Engineer: The target is proteasome assembly chaperone 3 from a leaf beetle (Chrysomelidae), or possibly one domain of it: MDLASSFNKLSVDDFPGKVHVFAALVGDHHTEFILVNFSNAIHLFITQYYKIGNIYQVKVDLPENGISIAEPVYNIKQLLGAENIAAEVALRYLTEKLKIRKKLLASLTLKNFDKENIDTIVEVIVEYKKNGSGQEGTKS

The starting design is a 91-residue helical minibinder: MEVDEEYVDKIVEEFMADLEKYEDELDELIKENKPDAEAILLGAIGLAKRKVKGLPEEEKRKIIKRFFDKVMKKYGEKIGFDEEVVEEFFN

Co-folded model of the target and the binder:
Amino acid sequence: MDLASSFNKLSVDDFPGKVHVFAALVGDHHTEFILVNFSNAIHLFITQYYKIGNIYQVKVDLPENGISIAEPVYNIKQLLGAENIAAEVALRYLTEKLKIRKKLLASLTLKNFDKENIDTIVEVIVEYKKNGSGQEGTKS
Amino acid sequence: MEVDEEYVDKIVEEFMADLEKYEDELDELIKENKPDAEAILLGAIGLAKRKVKGLPEEEKRKIIKRFFDKVMKKYGEKIGFDEEVVEEFFN
């Protein structure tokens, strides 16, 4: 089996359109999501404060061709602002769960970085993609 | 006139001040990777739109237009914003 086909699932993070803006409750807090999809990168703001927080770059290093069963390596670099270790840990986890292959530029400005909250964030993003954009309601 | 121009300008300067905290870092990023800088600036405008969504429509429009104009004036030539992306963002 071709491990490269496993990484083709990361391409499902290509959202239709370039700009997506939505909101949800995460840990009982109103949380804003802004996702900008460029051809070679995704920019993701997730905030409970309506501010640009620290900005991180996440790059995925894929295994070389040939015999490789190694996990992708996620390289996280701070681009703007002061260091926030909790955000870096959360970003690695979120990138893994969303299976993002493109370069990710991300800001997480949350009240807390509990795994439960990050899992909720993953669920919100996945549901948004499945339902397209706009309001998520029942339609015939 | 129902719009308080002083209030509009105050809010716009608050948004600009948030960006200016990162001015040196943004200038370096523009040299290293213009698409990354563009994404950050568009994200800032998107956050501003979300922050003011509860204001009267006329104030909201003025705030966002002036903030966008200031961002474009300060960074537009340096980055060369993709007009197609900008149009999608504001439509």

Where does it sit?

Analyst: Its first two helices cover the target's Tyr50–Ile52 loop and strand residues including Ile34, Ile55, Leu79 and Leu80. Its fourth helix reaches target Lys18, Val19 and Phe38. All structures and effects here are computed, by comparing predicted interfaces, and none is measured.

Engineer: What does Glu84Asp do? That glutamate, in the binder's fourth helix, just grazes target Lys18.

Analyst: The predicted effect is neutral, so the parent sequence stays. Aspartate makes no lasting contact, and so faint a touch probably contributes little.

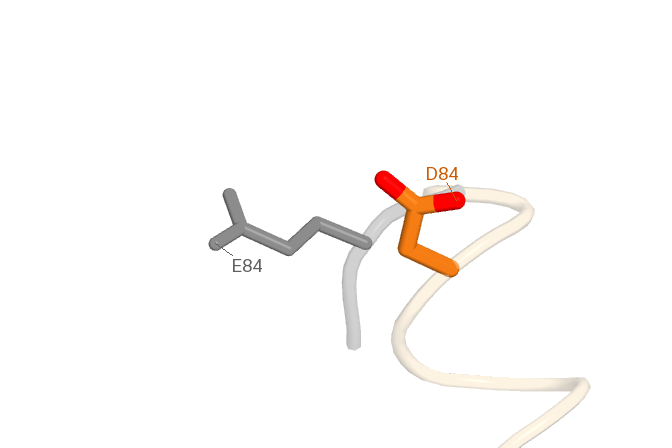
Glu84Asp, with no target residue near enough to draw; close-ups show the old side chain in gray, the new in orange and target residues in blue. Here and below, any dashes link polar atoms that lie close in one sampled model; the text goes by what most predictions agree on, which may be fewer bonds.

Engineer: And Ile40His+Leu47Pro, in the second helix? Ile40 rests against target Ile55 and Leu80, and Leu47 against target Ile34, Lys51 and Ile52.

Analyst: The calculation disfavors this candidate, and no reliable pose emerges. Histidine brings polarity to a greasy patch and proline tends to break helices, so either could be responsible.

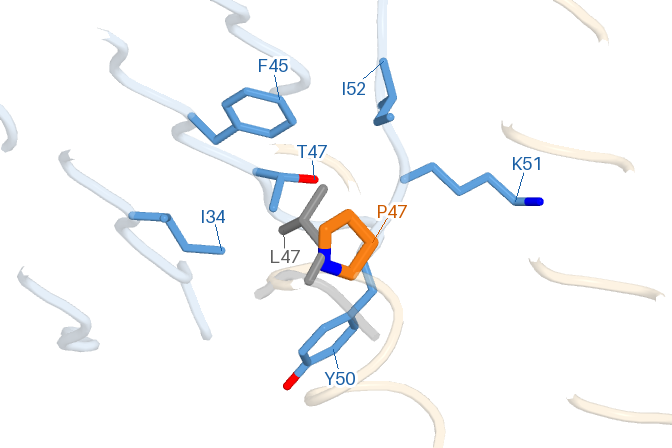
Leu47Pro, overlaid on the parent's pose, near target Ile34, Phe45 and Tyr50–Ile52.

Engineer: What about Leu47Ile, at that same spot by target Ile34, Lys51 and Ile52?

Analyst: It is predicted to stabilize the complex greatly, and becomes the parent sequence. Isoleucine keeps target Lys51 and Ile52 but trades Ile34 for Phe45, Thr47 and Tyr50. Binder Asp36 also gains a hydrogen bond to target Gln57. Branching nearer the backbone probably fits this hollow better.

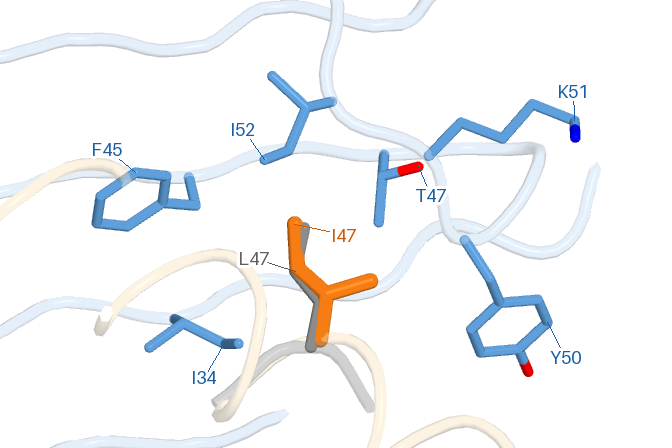
Leu47Ile, with the old binder overlaid on the new pose, among target Ile34, Phe45, Thr47 and Tyr50–Ile52.

Engineer: Binder Leu19, in the first helix, brushes target Ile52. How does Leu19Val fare?

Analyst: It is about level by the score and is not kept. Valine loses that touch, while binder Tyr22 gains a hydrogen bond to the backbone of target Gly53. Neither change seems to matter much.

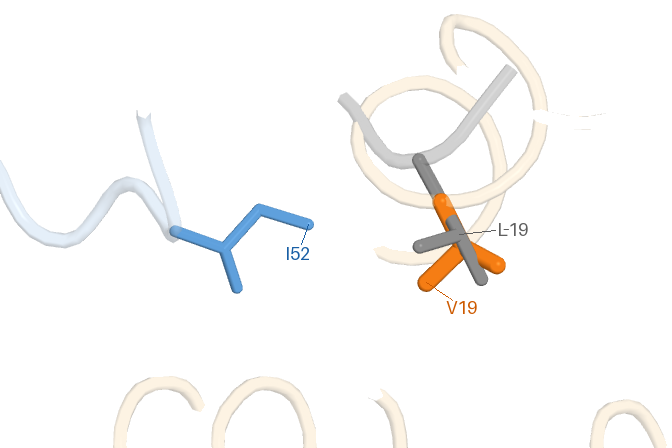
Leu19Val beside target Ile52.

Engineer: Its neighbor Asp18 forms a salt bridge with target Lys51. What happens with Asp18Leu?

Analyst: This candidate is expected to be a weaker binder. Leucine only skims target Ile52, and binder Ala44 loses contact with that residue, although binder Glu32 gains a salt bridge to target Lys77. The position probably needs a polar group to engage the loop.

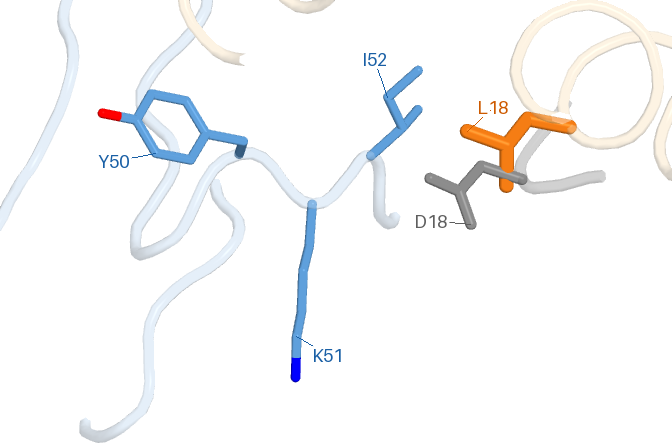
Asp18Leu beside target Tyr50, Lys51 and Ile52.

Engineer: And Asp69Phe? The aspartate lies in the binder's third helix and has no persistent target contact.

Analyst: The predicted effect is strongly negative, with no trustworthy placement of the binder. The contacts don't explain it. Exchanging a charge for a large aromatic ring might disturb the binder's own fold.

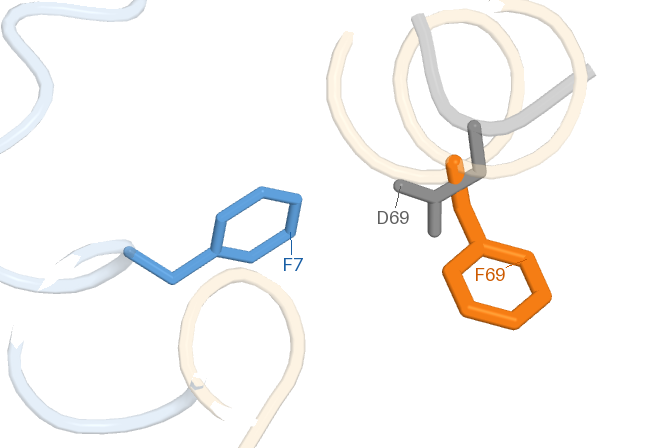
Asp69Phe, overlaid on the parent's pose, near target Phe7.

Engineer: Ala39, in the binder's second helix, leans on target His43. What does Ala39Gly do?

Analyst: The calculation favors it, and it joins Leu47Ile in the parent sequence. Glycine lightly touches target His43, Phe45 and Leu105, while binder Tyr22 loses contact with target Gly81. Glycine usually costs helix stability, but removing the methyl may let this helix settle against the strands.

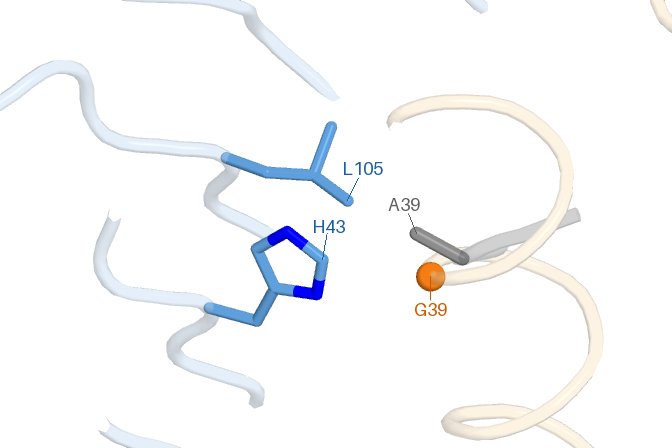
Ala39Gly next to target His43 and Leu105.

Engineer: How about Leu26Ile, where the binder's first helix meets target Leu80?

Analyst: The prediction hardly moves, and the parent sequence stands. Isoleucine makes only glancing contact with target Leu80, suggesting that a close fit here is not essential.

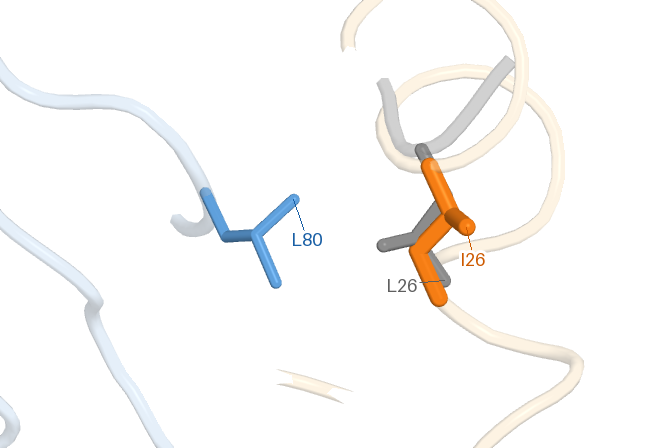
Leu26Ile beside target Leu80.

Engineer: Binder Glu32, in the same helix, has a salt bridge to target Lys77. What about Glu32Gln?

Analyst: It is neither favored nor disfavored, so it is left out. Glutamine has no stable target contact. The bridge probably adds little, as is common for charge pairs exposed to water.

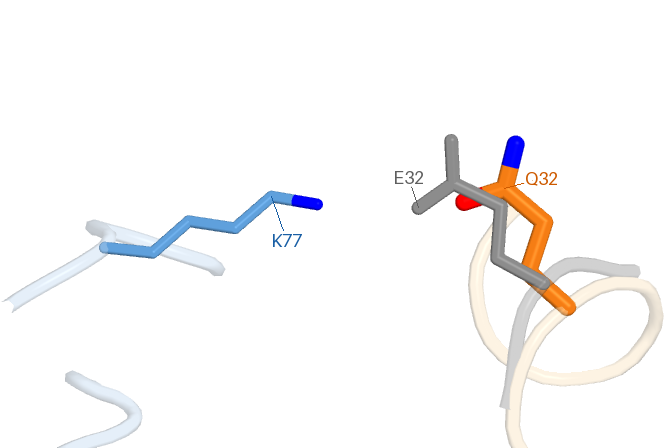
Glu32Gln near target Lys77.

Engineer: What of Glu25Lys+Lys51Tyr? Binder Glu25, in the first helix, lies against target Leu80, and binder Lys51, in the second, against target Tyr50.

Analyst: Together they have no clear predicted effect, and neither is adopted. Both new side chains keep the same partners, and binder Asp18 gains a hydrogen bond to the backbone of target Ile52. The edits could each be harmless, or could offset one another.

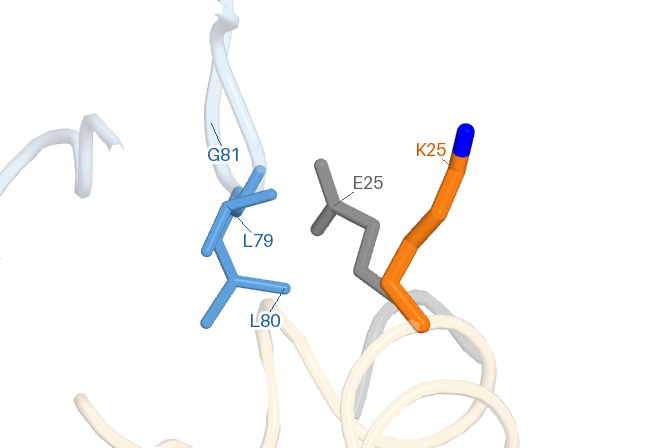
Glu25Lys near target Leu79, Leu80 and Gly81.

Engineer: Binder Ile47 contacts target Phe45, Thr47, Tyr50, Lys51 and Ile52. What does the reversal Ile47Leu give?

Analyst: That candidate is inferior by the score. Leucine keeps most of those partners but meets target Ile34 instead of Phe45. This supports the inference that shape matters here, since the two side chains are isomers.

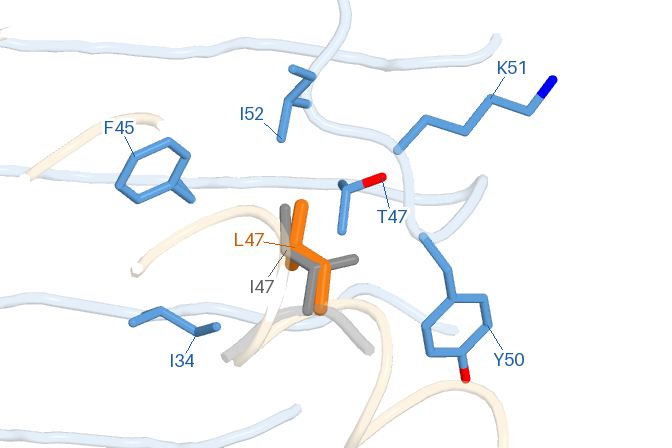
Ile47Leu among target Ile34, Phe45, Thr47 and Tyr50–Ile52.

Engineer: And Asp36Leu+Ile47Gln, both in the second helix? Asp36 hydrogen-bonds to target Gln57, pairs with Lys103 and touches Leu79 and Leu105. Ile47 occupies the hollow by target Phe45 and Tyr50.

Analyst: The pair is predicted to destabilize the complex severely, leaving the pose uncertain. Leucine cannot make aspartate's polar bonds, and glutamine puts an amide into a largely nonpolar spot. Their shares of the loss cannot be separated.

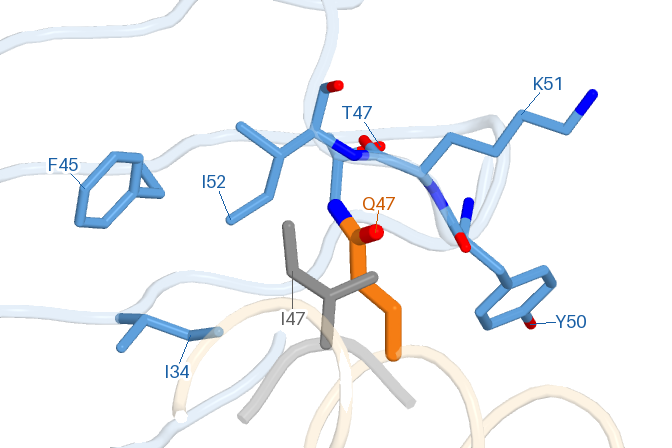
Ile47Gln near target Ile34, Phe45, Thr47 and Tyr50–Ile52.

Engineer: Binder Asp18 lies against target Lys51 and pairs with its charge. How does Asp18Gln do?

Analyst: The calculation finds little difference, and aspartate stays. Glutamine touches target Ile52 and hydrogen-bonds to its backbone, while binder Arg50 picks up target Ile34. The new polar bond may compensate for the salt bridge, which leucine could not do.

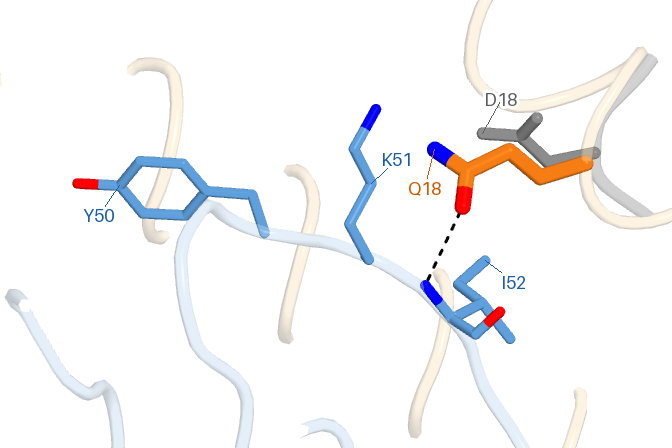
Asp18Gln beside target Tyr50, Lys51 and Ile52.

Engineer: What about Arg50Val+Glu88Gln? Binder Arg50, in the second helix, contacts target Val21 and Tyr50 and forms a salt bridge with target Glu32. Binder Glu88, in the fourth, rests on target Val19.

Analyst: The predicted effect is positive, and both enter the parent sequence. Valine nestles against target Glu32, Ile34 and Tyr50, and glutamine adds a hydrogen bond to the backbone of target Val19. Binder Asp18 now bonds to the backbone of target Ile52 and binder Leu19 presses on that residue, while binder Ile47 loses target Thr47. Compact packing or the added bonds could explain the gain, but neither edit can be credited alone.

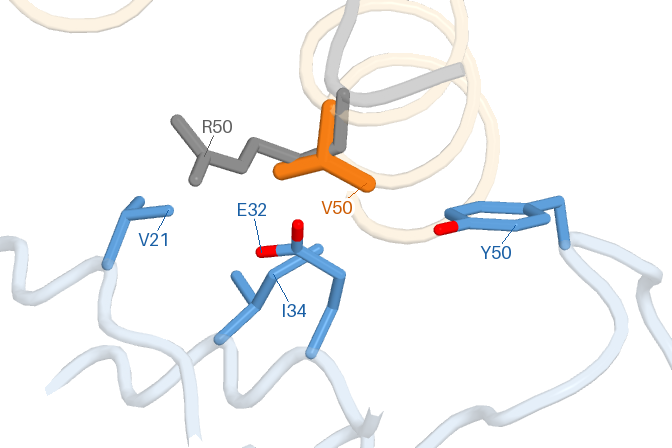
Arg50Val among target Val21, Glu32, Ile34 and Tyr50.

Engineer: With binder Asp18 bonded to the backbone of target Ile52, what does Asp18Gln do in this parent sequence?

Analyst: Here it is expected to be a weaker binder. Glutamine keeps that bond and touches target Lys51, so the contacts give no clear cause. Perhaps, with aspartate already making the bond, glutamine has nothing to offer in return for the lost charge.

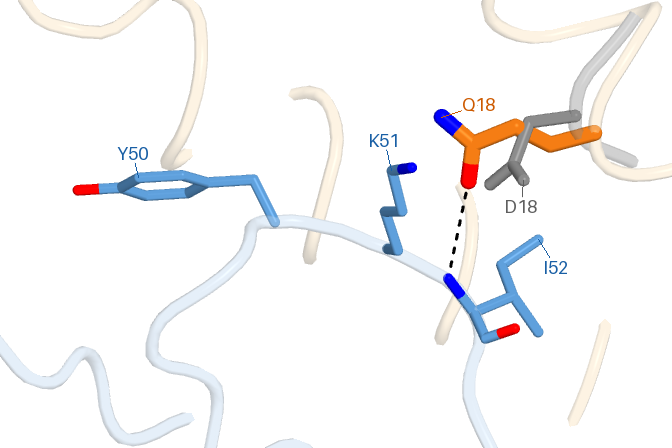
Asp18Gln near target Tyr50, Lys51 and Ile52.

Engineer: Tyr22, in the binder's first helix, contacts target Ile52 and Leu80 and hydrogen-bonds to the Ile52 backbone. What about Tyr22Gln?

Analyst: The calculation disfavors it heavily. Glutamine merely grazes target Gly53 and Leu80. Binder Asp18 and Leu19 both lose their hold on target Ile52, though binder Ile47 gains contact there. The aromatic ring probably anchors this helix by bridging two hydrophobic patches.

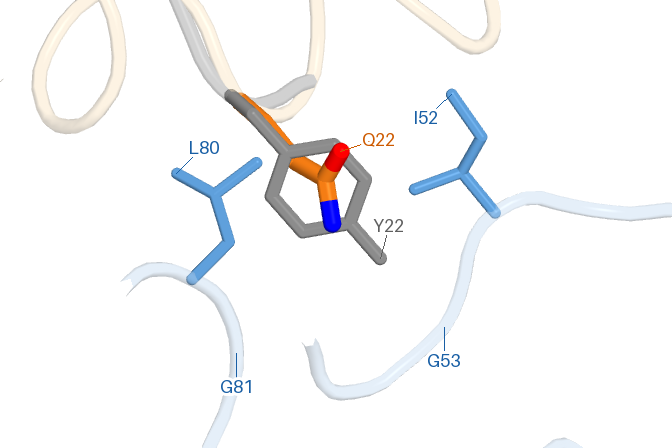
Tyr22Gln, with the old binder overlaid on the new pose, near target Ile52, Gly53, Leu80 and Gly81.

Engineer: And Glu25Lys by itself, where the binder's glutamate lies against target Leu80?

Analyst: It is far inferior by the score. Lysine still touches target Leu80, and binder Ile47 gains target Ile34. However, binder Asp18 and Leu19 let go of target Ile52, and binder Ile40 loses target Leu105. The charge reversal may shift the helices, but the same edit was tolerated alongside Lys51Tyr in an earlier parent sequence, so its cost seems to depend on context.

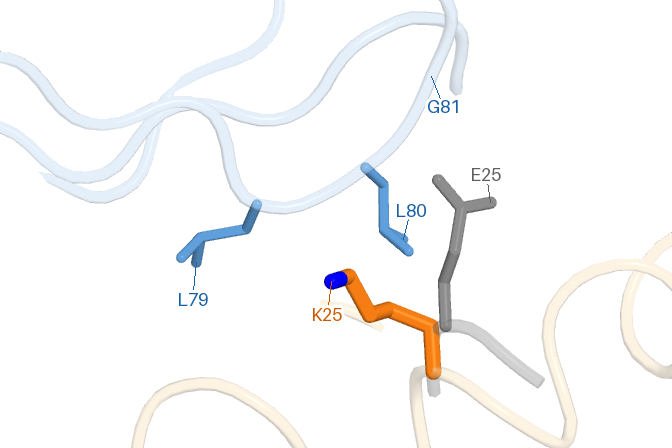
Glu25Lys beside target Leu79, Leu80 and Gly81.

Engineer: Which design comes out best overall?

Analyst: Ala39Gly+Leu47Ile+Arg50Val+Glu88Gln, which has a confidently predicted interface and is expected to be a much stronger binder than the start: MEVDEEYVDKIVEEFMADLEKYEDELDELIKENKPDAEGILLGAIGIAKVKVKGLPEEEKRKIIKRFFDKVMKKYGEKIGFDEEVVEQFFN

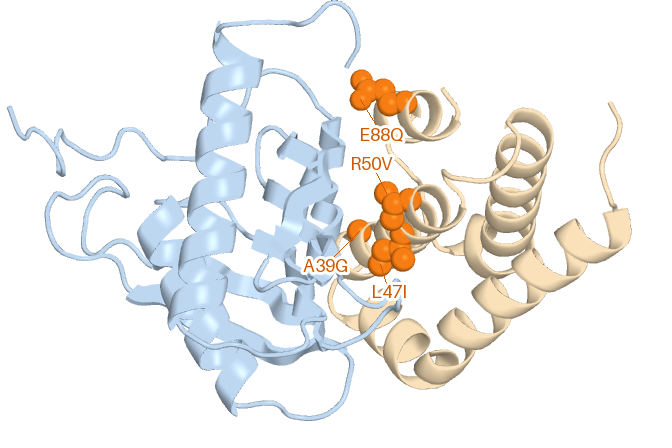
The final complex, with the target in pale blue, the binder in pale orange and the side chains that differ from the start as orange spheres.

Engineer: So what does this target want from a binder?

Analyst: The predictions favor close nonpolar packing around the target's Tyr50–Ile52 loop and Leu80, edged by polar bonds. On the binder, that means tyrosine at 22, isoleucine rather than leucine at 47, glycine rather than alanine at 39, and aspartate at 18. Valine at 50 and glutamine at 88 are favored as a pair. Binder Ile40 covers target Ile55, Leu79 and Leu80, and binder Asp36 engages target Gln57 and Lys103, though neither is edited alone. Binder Val85 and Phe89 rest on target Val19 and are untested.

The predictions argue against removing the ring at binder position 22, putting leucine at 18 or phenylalanine at 69, and reversing the charge at 25 in the final design. They also disfavor the paired edits that bring proline or glutamine to 47. Conservative edits at binder positions 19, 26, 32 and 84 make little computed difference.